# Shaping a nanobody against an HPr domain-containing protein

The target is an HPr domain-containing protein from Alphaproteobacteria, and the sequence used here may be a single domain of it. The binder is a nanobody (VHH).

Target sequence: MSEQTATASAKIINKLGLHIRPSRHFSSLVRSWDAIVTVRNQDRMAAGDSQLDLLMLLANEGTVLEISATGPQAREAVDSLVKLIEDRFGERE

Starting nanobody: EVQLLESGGGEVQPGGSLRLSCAASGFTVSESFMSWYRQAPGKQREWVSTIILGGLTFYAESVKGRFTISRDNAKNTLYLQMSSLRAEDTAVYYCAKTVVPDDSGRRRGGGPDYWGQGTLVTVKP

Predicted starting complex, target first:
Amino acid sequence: MSEQTATASAKIINKLGLHIRPSRHFSSLVRSWDAIVTVRNQDRMAAGDSQLDLLMLLANEGTVLEISATGPQAREAVDSLVKLIEDRFGERE
Amino acid sequence: EVQLLESGGGEVQPGGSLRLSCAASGFTVSESFMSWYRQAPGKQREWVSTIILGGLTFYAESVKGRFTISRDNAKNTLYLQMSSLRAEDTAVYYCAKTVVPDDSGRRRGGGPDYWGQGTLVTVKP
Repeated sequence: MSEQTATASAKIINKLGLHIRPSRHFSSLVRSWDAIVTVRNQDRMAAGDSQLDLLMLLANEGTVLEISATGPQAREAVDSLVKLIEDRFGERE
Repeated sequence: EVQLLESGGGEVQPGGSLRLSCAASGFTVSESFMSWYRQAPGKQREWVSTIILGGLTFYAESVKGRFTISRDNAKNTLYLQMSSLRAEDTAVYYCAKTVVPDDSGRRRGGGPDYWGQGTLVTVKP
């Protein structure tokens, strides 16, 4: 039906940041939604569905990511990604 | 071969409860991104809930607080506990699985890759 646009900012709070396992988790979650997700760390941009792009964001603990999505499930995509970040990507620290 | 079989649908009064089950074979539910979707007559299929690796859960706003997604790893089964049911919850409910993505760099997810046949939930007027 209607194409949606959604955005949010989220701060990385897990100690190791957006390393290989969080990036896999993030990209996998993105792919589960009917939406196009773009992630930005200042000058660096990533396709949200690409683990390699996400790793190249070089996002450490404390980094604020800007997450944008378009598509039928854009809001769901953005909200779930923020919650994943807030859950430390399932890491204990 | 991936198979998903839903059960537990039926007729219920407003305010009632039902638990839907999705028996899975050909893969491990706890290692997968699993979702419930629903489709009311004449409407597009809509997302209801998702559970991902590690047990983190997500819900559509229309069902938040009323539905609970869960899984039983020993039985390789996904569940949707529905409570405070309303007429607008009437729909065919589908269990769905998203394949773990490759590193192709594709930008848009197409949603779930595998779907069950569905189970009908009718909330009486």

Residues are numbered sequentially along each chain, not by an antibody scheme. Every structure and binding outcome described here comes from computation rather than experiment.

The site is largely helical. One stretch of the target presents Arg24, His25, Ser28, Leu29, Arg31 and Ser32, then runs into a loop at Trp33, Asp34 and Ala35. Another presents Glu76, Ser80, Lys83, Leu84 and Asp87.

The starting nanobody uses all three binding loops: CDR1 sits over the target's Ser28 and Leu29, CDR2 spans both helical stretches, and CDR3 lies against Arg31 and Ser32 and reaches Asp49. Each variant is made from, and compared with, the current lead, meaning the best design so far.

## 1. Asp103→Tyr

Asp103→Tyr, in CDR3, is predicted to be tolerated, with no real change. The aspartate only grazes the target's Gln51, and the tyrosine cannot be placed reliably. With so little contact to lose, the position seems peripheral. The starting design remains the current lead.

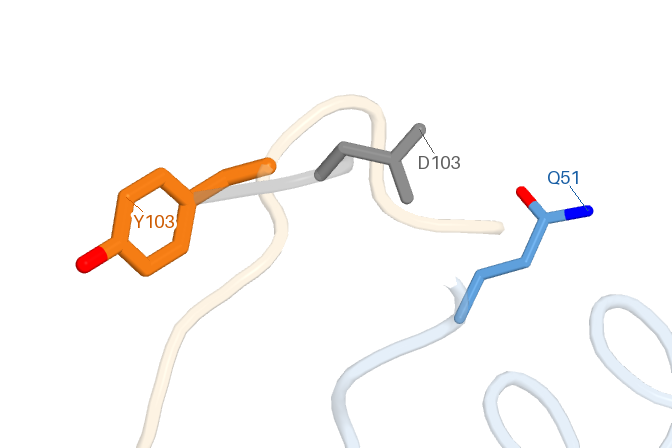
Asp103→Tyr near the target's Gln51, with the old side chain in gray, the new one in orange and target residues in blue. Each close-up shows one of several predicted models, with close polar atoms joined by dashes; the text counts only contacts that most of the models share.

## 2. Gly109→Ser

The CDR3 substitution Gly109→Ser is predicted to be neutral. Glycine brushes the target's loop from Trp33 to Ala35, whereas serine rests against Arg31 and hydrogen-bonds to its backbone. A new hydrogen bond need not be a net gain, since both partners give up bonds to water. Gly109 stays.

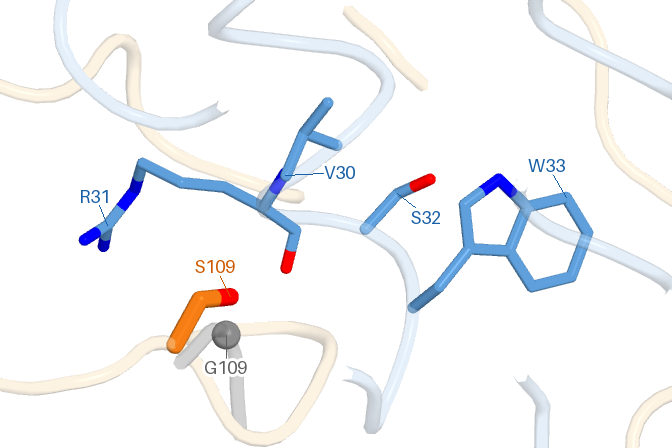
Gly109→Ser beside the target's Val30, Arg31, Ser32 and Trp33.

## 3. Arg107→His

Also in CDR3, Arg107→His is predicted to be tolerated without benefit. The arginine uses its backbone to hydrogen-bond with the target's Asp49, which may be why its side chain seems dispensable. The histidine's placement is too uncertain to show whether that bond survives, and the substitution is not kept.

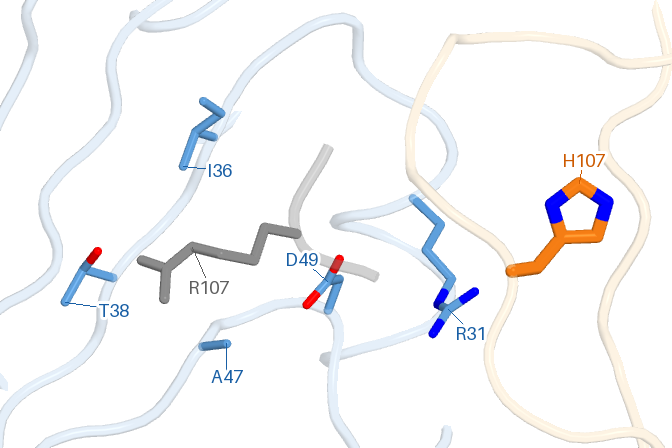
Arg107→His laid onto the earlier design's pose, with the target's Arg31, Ile36 and Asp49.

## 4. Phe33→Ile

Phe33→Ile, in CDR1, is predicted to be strongly advantageous. Phenylalanine lies against the target's Ser28 and Leu29, while isoleucine meets Ser28 and Ser32. CDR3 adjusts too: the binder's Gly109 gains a backbone-to-backbone hydrogen bond with the target's Ala35, and the binder's Arg108 loses its backbone bond to the target's Asp49.

A plausible reading is that the aromatic ring is too bulky here, and a smaller side chain lets the loops settle better against the helix. This variant becomes the current lead.

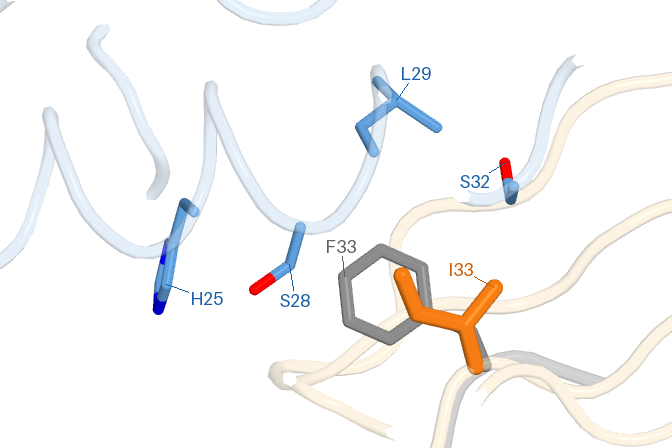
Phe33→Ile facing the target's His25, Ser28, Leu29 and Ser32.

## 5. Phe58→Glu

In CDR2, Phe58→Glu is predicted to be severely damaging. The ring bridges both helical stretches by touching the target's Leu29, Ser80 and Lys83, but the glutamate has no dependable placement. Although an acid could in principle pair with Lys83, this patch seems to need broad nonpolar cover. The current lead keeps Phe58.

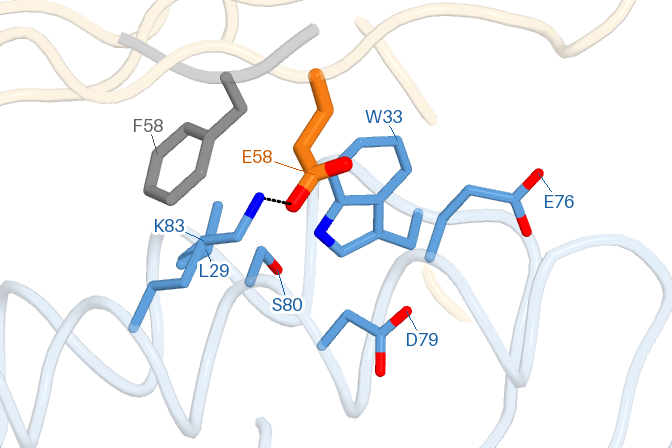
Phe58→Glu among the target's Leu29, Trp33, Glu76, Asp79, Ser80 and Lys83.

## 6. Thr50→Phe

Thr50→Phe, another CDR2 substitution, is predicted to be highly damaging. Threonine makes only glancing contact with the target's Trp33, and no trustworthy arrangement emerges for phenylalanine. Light contact does not imply spare room, and the ring may crowd the interface or the binder's own residues. Thr50 is retained.

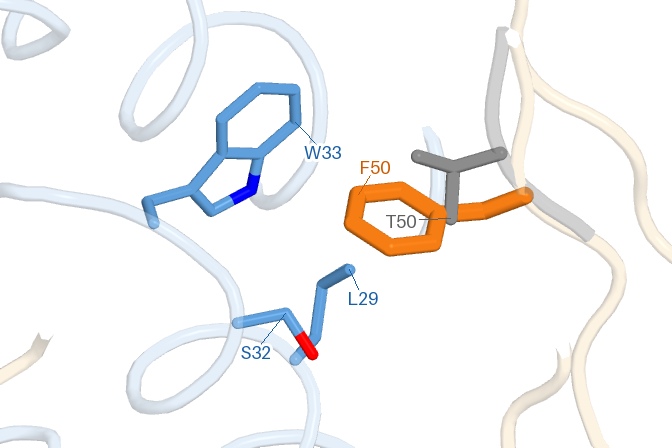
Thr50→Phe near the target's Leu29, Ser32 and Trp33.

## 7. Gly110→Arg

Back in CDR3, Gly110→Arg is predicted to be advantageous. Glycine skims the target's Arg31, Trp33 and Asp34, and arginine likewise only skims Arg31 and Trp33. The clearer change is elsewhere, as the binder's Asp113 gains a salt bridge with the target's Arg31.

The benefit may therefore be indirect, with the replacement of a flexible glycine favoring a more useful loop shape. The current lead now carries Ile33 and Arg110.

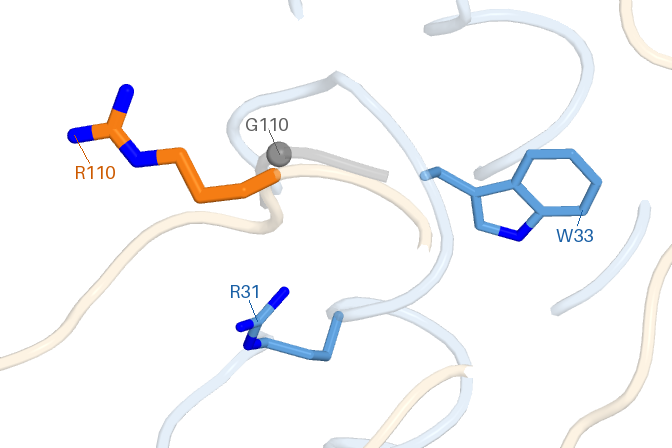
Gly110→Arg alongside the target's Arg31 and Trp33.

## 8. Gly111→Glu

One residue along, Gly111→Glu is predicted to be severely damaging. The glycine's backbone hydrogen-bonds to the backbone of the target's Arg31, while the glutamate cannot be positioned with confidence. Such a bond brings the two chains close, probably leaving little space for a side chain. The variant is dropped.

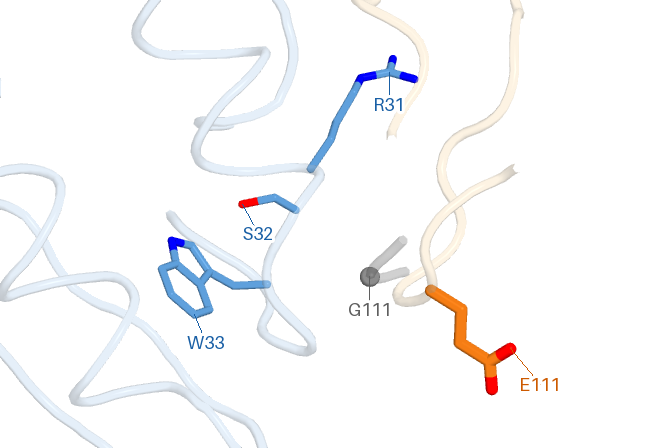
Gly111→Glu with the target's Arg31, Ser32 and Trp33.

## 9. Thr98→Pro

Near the start of CDR3, Thr98→Pro is predicted to be very damaging. Threonine touches the target's Arg31 and Ser32, but proline keeps only Ser32, and the binder's Asp113 loses its salt bridge to Arg31. Proline lacks the hydroxyl and restricts the backbone, either of which could unsettle the loop's base. Thr98 stays.

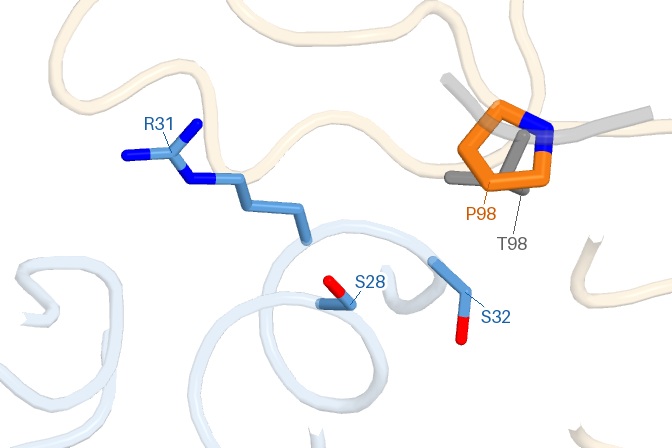
Thr98→Pro opposite the target's Ser28, Arg31 and Ser32.

## 10. Gly111→Thr

The CDR3 variant Gly111→Thr is predicted to be strongly damaging. Glycine's backbone bond to the target's Arg31 disappears, and threonine makes no lasting contact in its place. Because threonine is uncharged, the trouble at this position is more likely bulk or backbone geometry than charge alone. The current lead is unchanged.

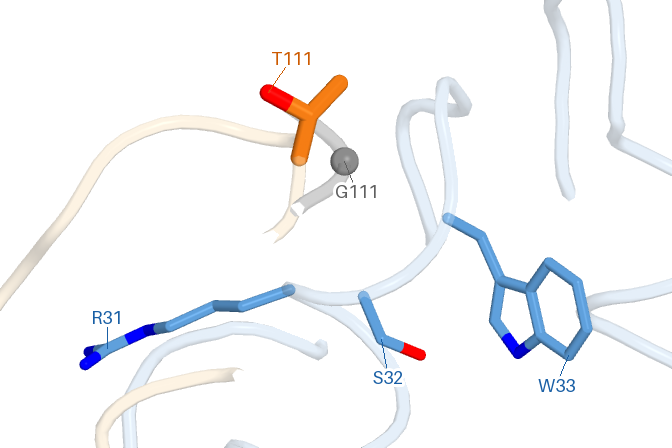
Gly111→Thr near the target's Arg31, Ser32 and Trp33.

## 11. Arg110→Gln

Arg110→Gln, in CDR3, is predicted to be damaging. Arginine touches the target's Arg31 and Trp33 only lightly, whereas glutamine forms a backbone-to-backbone hydrogen bond with Trp33, so the contacts do not explain the result. Losing a positive charge near the target's Asp34 is one possible cause. Arg110 is kept.

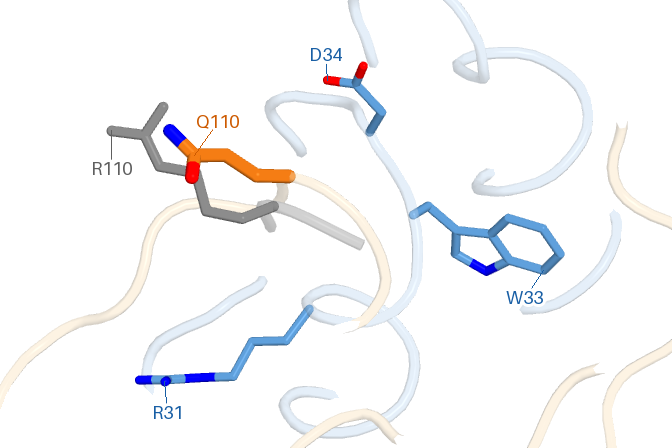
Arg110→Gln beside the target's Arg31, Trp33 and Asp34.

## 12. Ile33→Glu

In CDR1, Ile33→Glu is predicted to be tolerated, coming out about level. In the current lead, isoleucine rests on the target's Ser28 and Leu29. Glutamate touches Ser28 and Ser32, hydrogen-bonds to Ser28 and forms a salt bridge with Arg31.

The binder also shifts. Its Ile52 gains contact with the target's His25, Ser28 and Leu29, while its framework Trp47 leaves the target's Glu76 and its Leu56 leaves the target's Lys83 and Leu84. Gains and losses appear to cancel, and Ile33 stays.

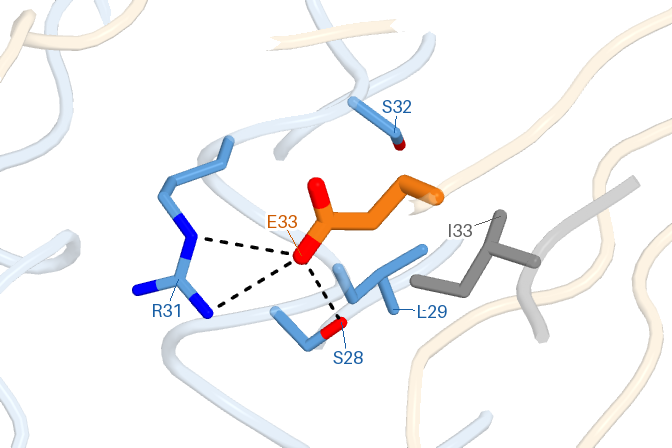
Ile33→Glu facing the target's Ser28, Leu29, Arg31 and Ser32.

## 13. Gly111→Val

Gly111→Val, in CDR3, is predicted to be highly damaging. Valine leans on the target's Asp34 instead of bonding to the Arg31 backbone. Arg31 also loses its contact with the binder's Thr98 and its salt bridge with the binder's Asp113, and the binder's Tyr37 no longer hydrogen-bonds to the target's Gln73.

In return, the binder's Ile52 touches the target's Leu29 and its Arg110 pairs backbones with the target's Asp34, apparently too little to compensate. Charged, polar and nonpolar replacements all fare badly, suggesting that this position needs glycine, which is retained.

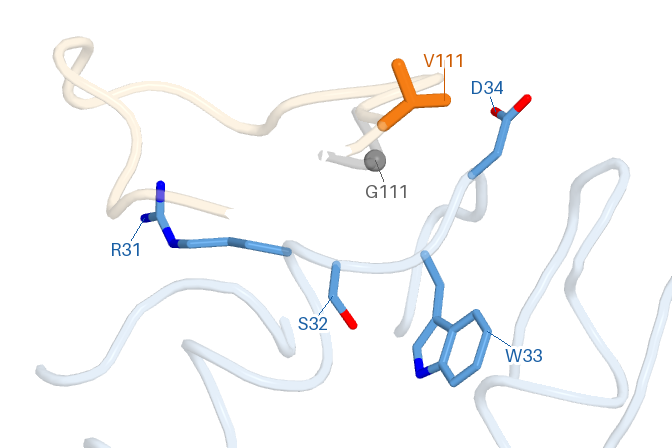
Gly111→Val with the target's Arg31, Ser32, Trp33 and Asp34.

## 14. Thr98→Asn

At the base of CDR3, Thr98→Asn is predicted to be severely damaging. Like proline, asparagine keeps contact with the target's Ser32 but not Arg31. The binder also loses both the Gly111 backbone bond and the Asp113 salt bridge to Arg31. Since two very different replacements fail, threonine's compact, branched shape or its hydroxyl may support the loop. Thr98 remains.

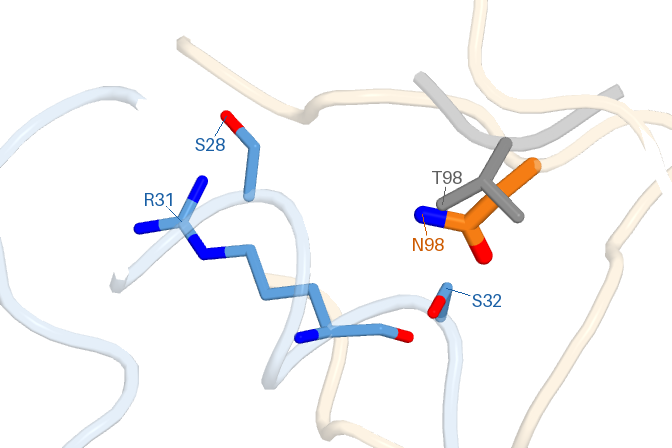
Thr98→Asn opposite the target's Ser28, Arg31 and Ser32.

## 15. Leu56→Asp

The CDR2 substitution Leu56→Asp is predicted to be damaging. Leucine lies across the target's Lys83, Leu84 and Asp87, while aspartate touches only Asp87, bringing like charges together. The salt bridge from the binder's Asp113 to the target's Arg31 also goes. Repulsion and lost nonpolar contact probably both contribute, and Leu56 is kept.

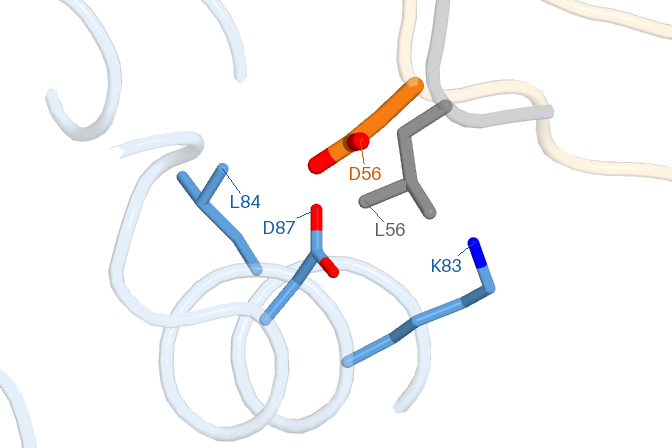
Leu56→Asp against the target's Lys83, Leu84 and Asp87.

## 16. Gly109→Tyr

Within CDR3, Gly109→Tyr is predicted to be damaging. Glycine's backbone bond with the target's Ala35 gives way to tyrosine contact with Arg31, which loses its salt bridge to the binder's Asp113. Serine is tolerated here in the starting design, so the ring's bulk may be at fault, although the two backgrounds differ. The variant is set aside.

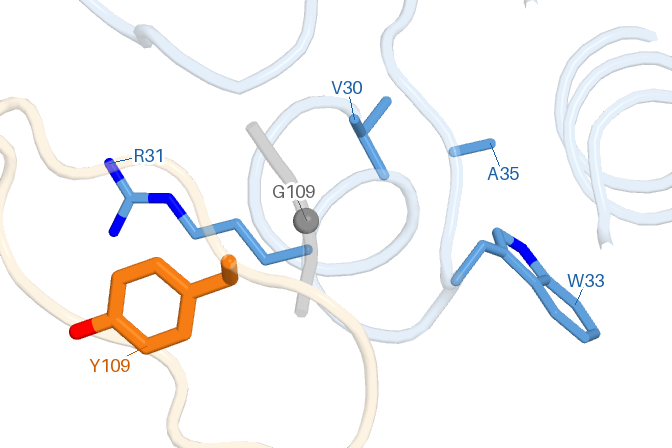
Gly109→Tyr near the target's Val30, Arg31, Trp33 and Ala35.

## 17. Pro101→Asp

Pro101→Asp, in CDR3, is predicted to be advantageous. Proline rests against the target's Arg31, whereas aspartate hydrogen-bonds through its backbone to Ser28. Elsewhere, the binder's Leu56 loses contact with the target's Leu84.

Replacing proline frees the backbone and restores an amide hydrogen, which may allow the new bond. A negative charge may also suit a helix bearing Arg24 and Arg31, but this variant cannot separate those effects. Asp101 is carried forward.

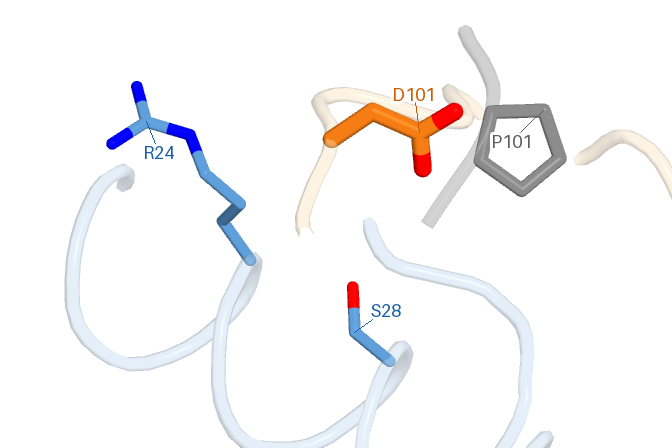
Pro101→Asp with the target's Arg24 and Ser28, the old binder laid onto the new pose.

## The resulting design

The best design overall combines Phe33→Ile, Pro101→Asp and Gly110→Arg. It is predicted to be far better than the starting nanobody, and its interface is modelled with confidence.

Final nanobody: EVQLLESGGGEVQPGGSLRLSCAASGFTVSESIMSWYRQAPGKQREWVSTIILGGLTFYAESVKGRFTISRDNAKNTLYLQMSSLRAEDTAVYYCAKTVVDDDSGRRRGRGPDYWGQGTLVTVKP

In this model, the binder's Val100 lies on the target's Arg24, His25 and Ser28. Its Asp102 forms a salt bridge with the target's Arg24 and a hydrogen bond with Gln51, and its Arg110 now forms a salt bridge with the target's Asp34.

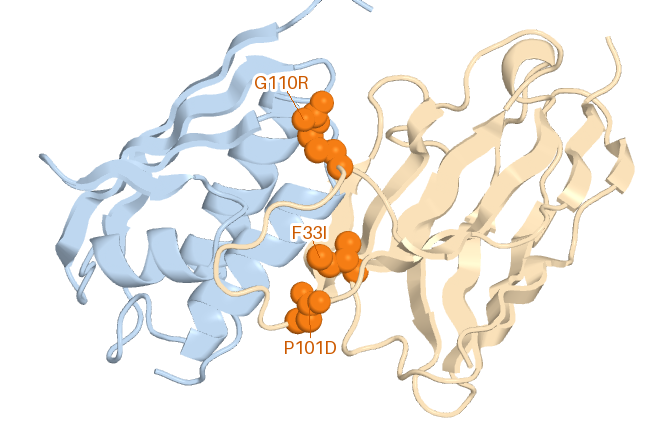
The whole final complex, with the target in pale blue, the binder in pale orange and side chains that differ from the start as orange spheres.

## What this target wants from a binder

The predictions favor nonpolar cover over the target's helices. The binder's Phe58 and Leu56 provide it around the target's Lys83, and an acid at either position is damaging. The binder's Trp47, Ile52, Leu53 and Val100 add packing, though no variant tests them. At binder position 33, a side chain smaller than phenylalanine is preferred, with isoleucine and glutamate performing about equally.

They also favor a CDR3 that fits closely around the target's Arg31, with threonine at 98 and glycine at 111. Several damaging variants lose the bridge from the binder's Asp113 to that arginine, so its loss is a useful warning, although it is not among the final model's main contacts. Arginine is preferred at binder position 110, near the target's Asp34, and aspartate over proline at 101, where the backbone meets the target's Ser28.

The predictions argue against aromatic rings at binder positions 50 and 109, and against trading the close fit around the target's Arg31 for new contacts elsewhere.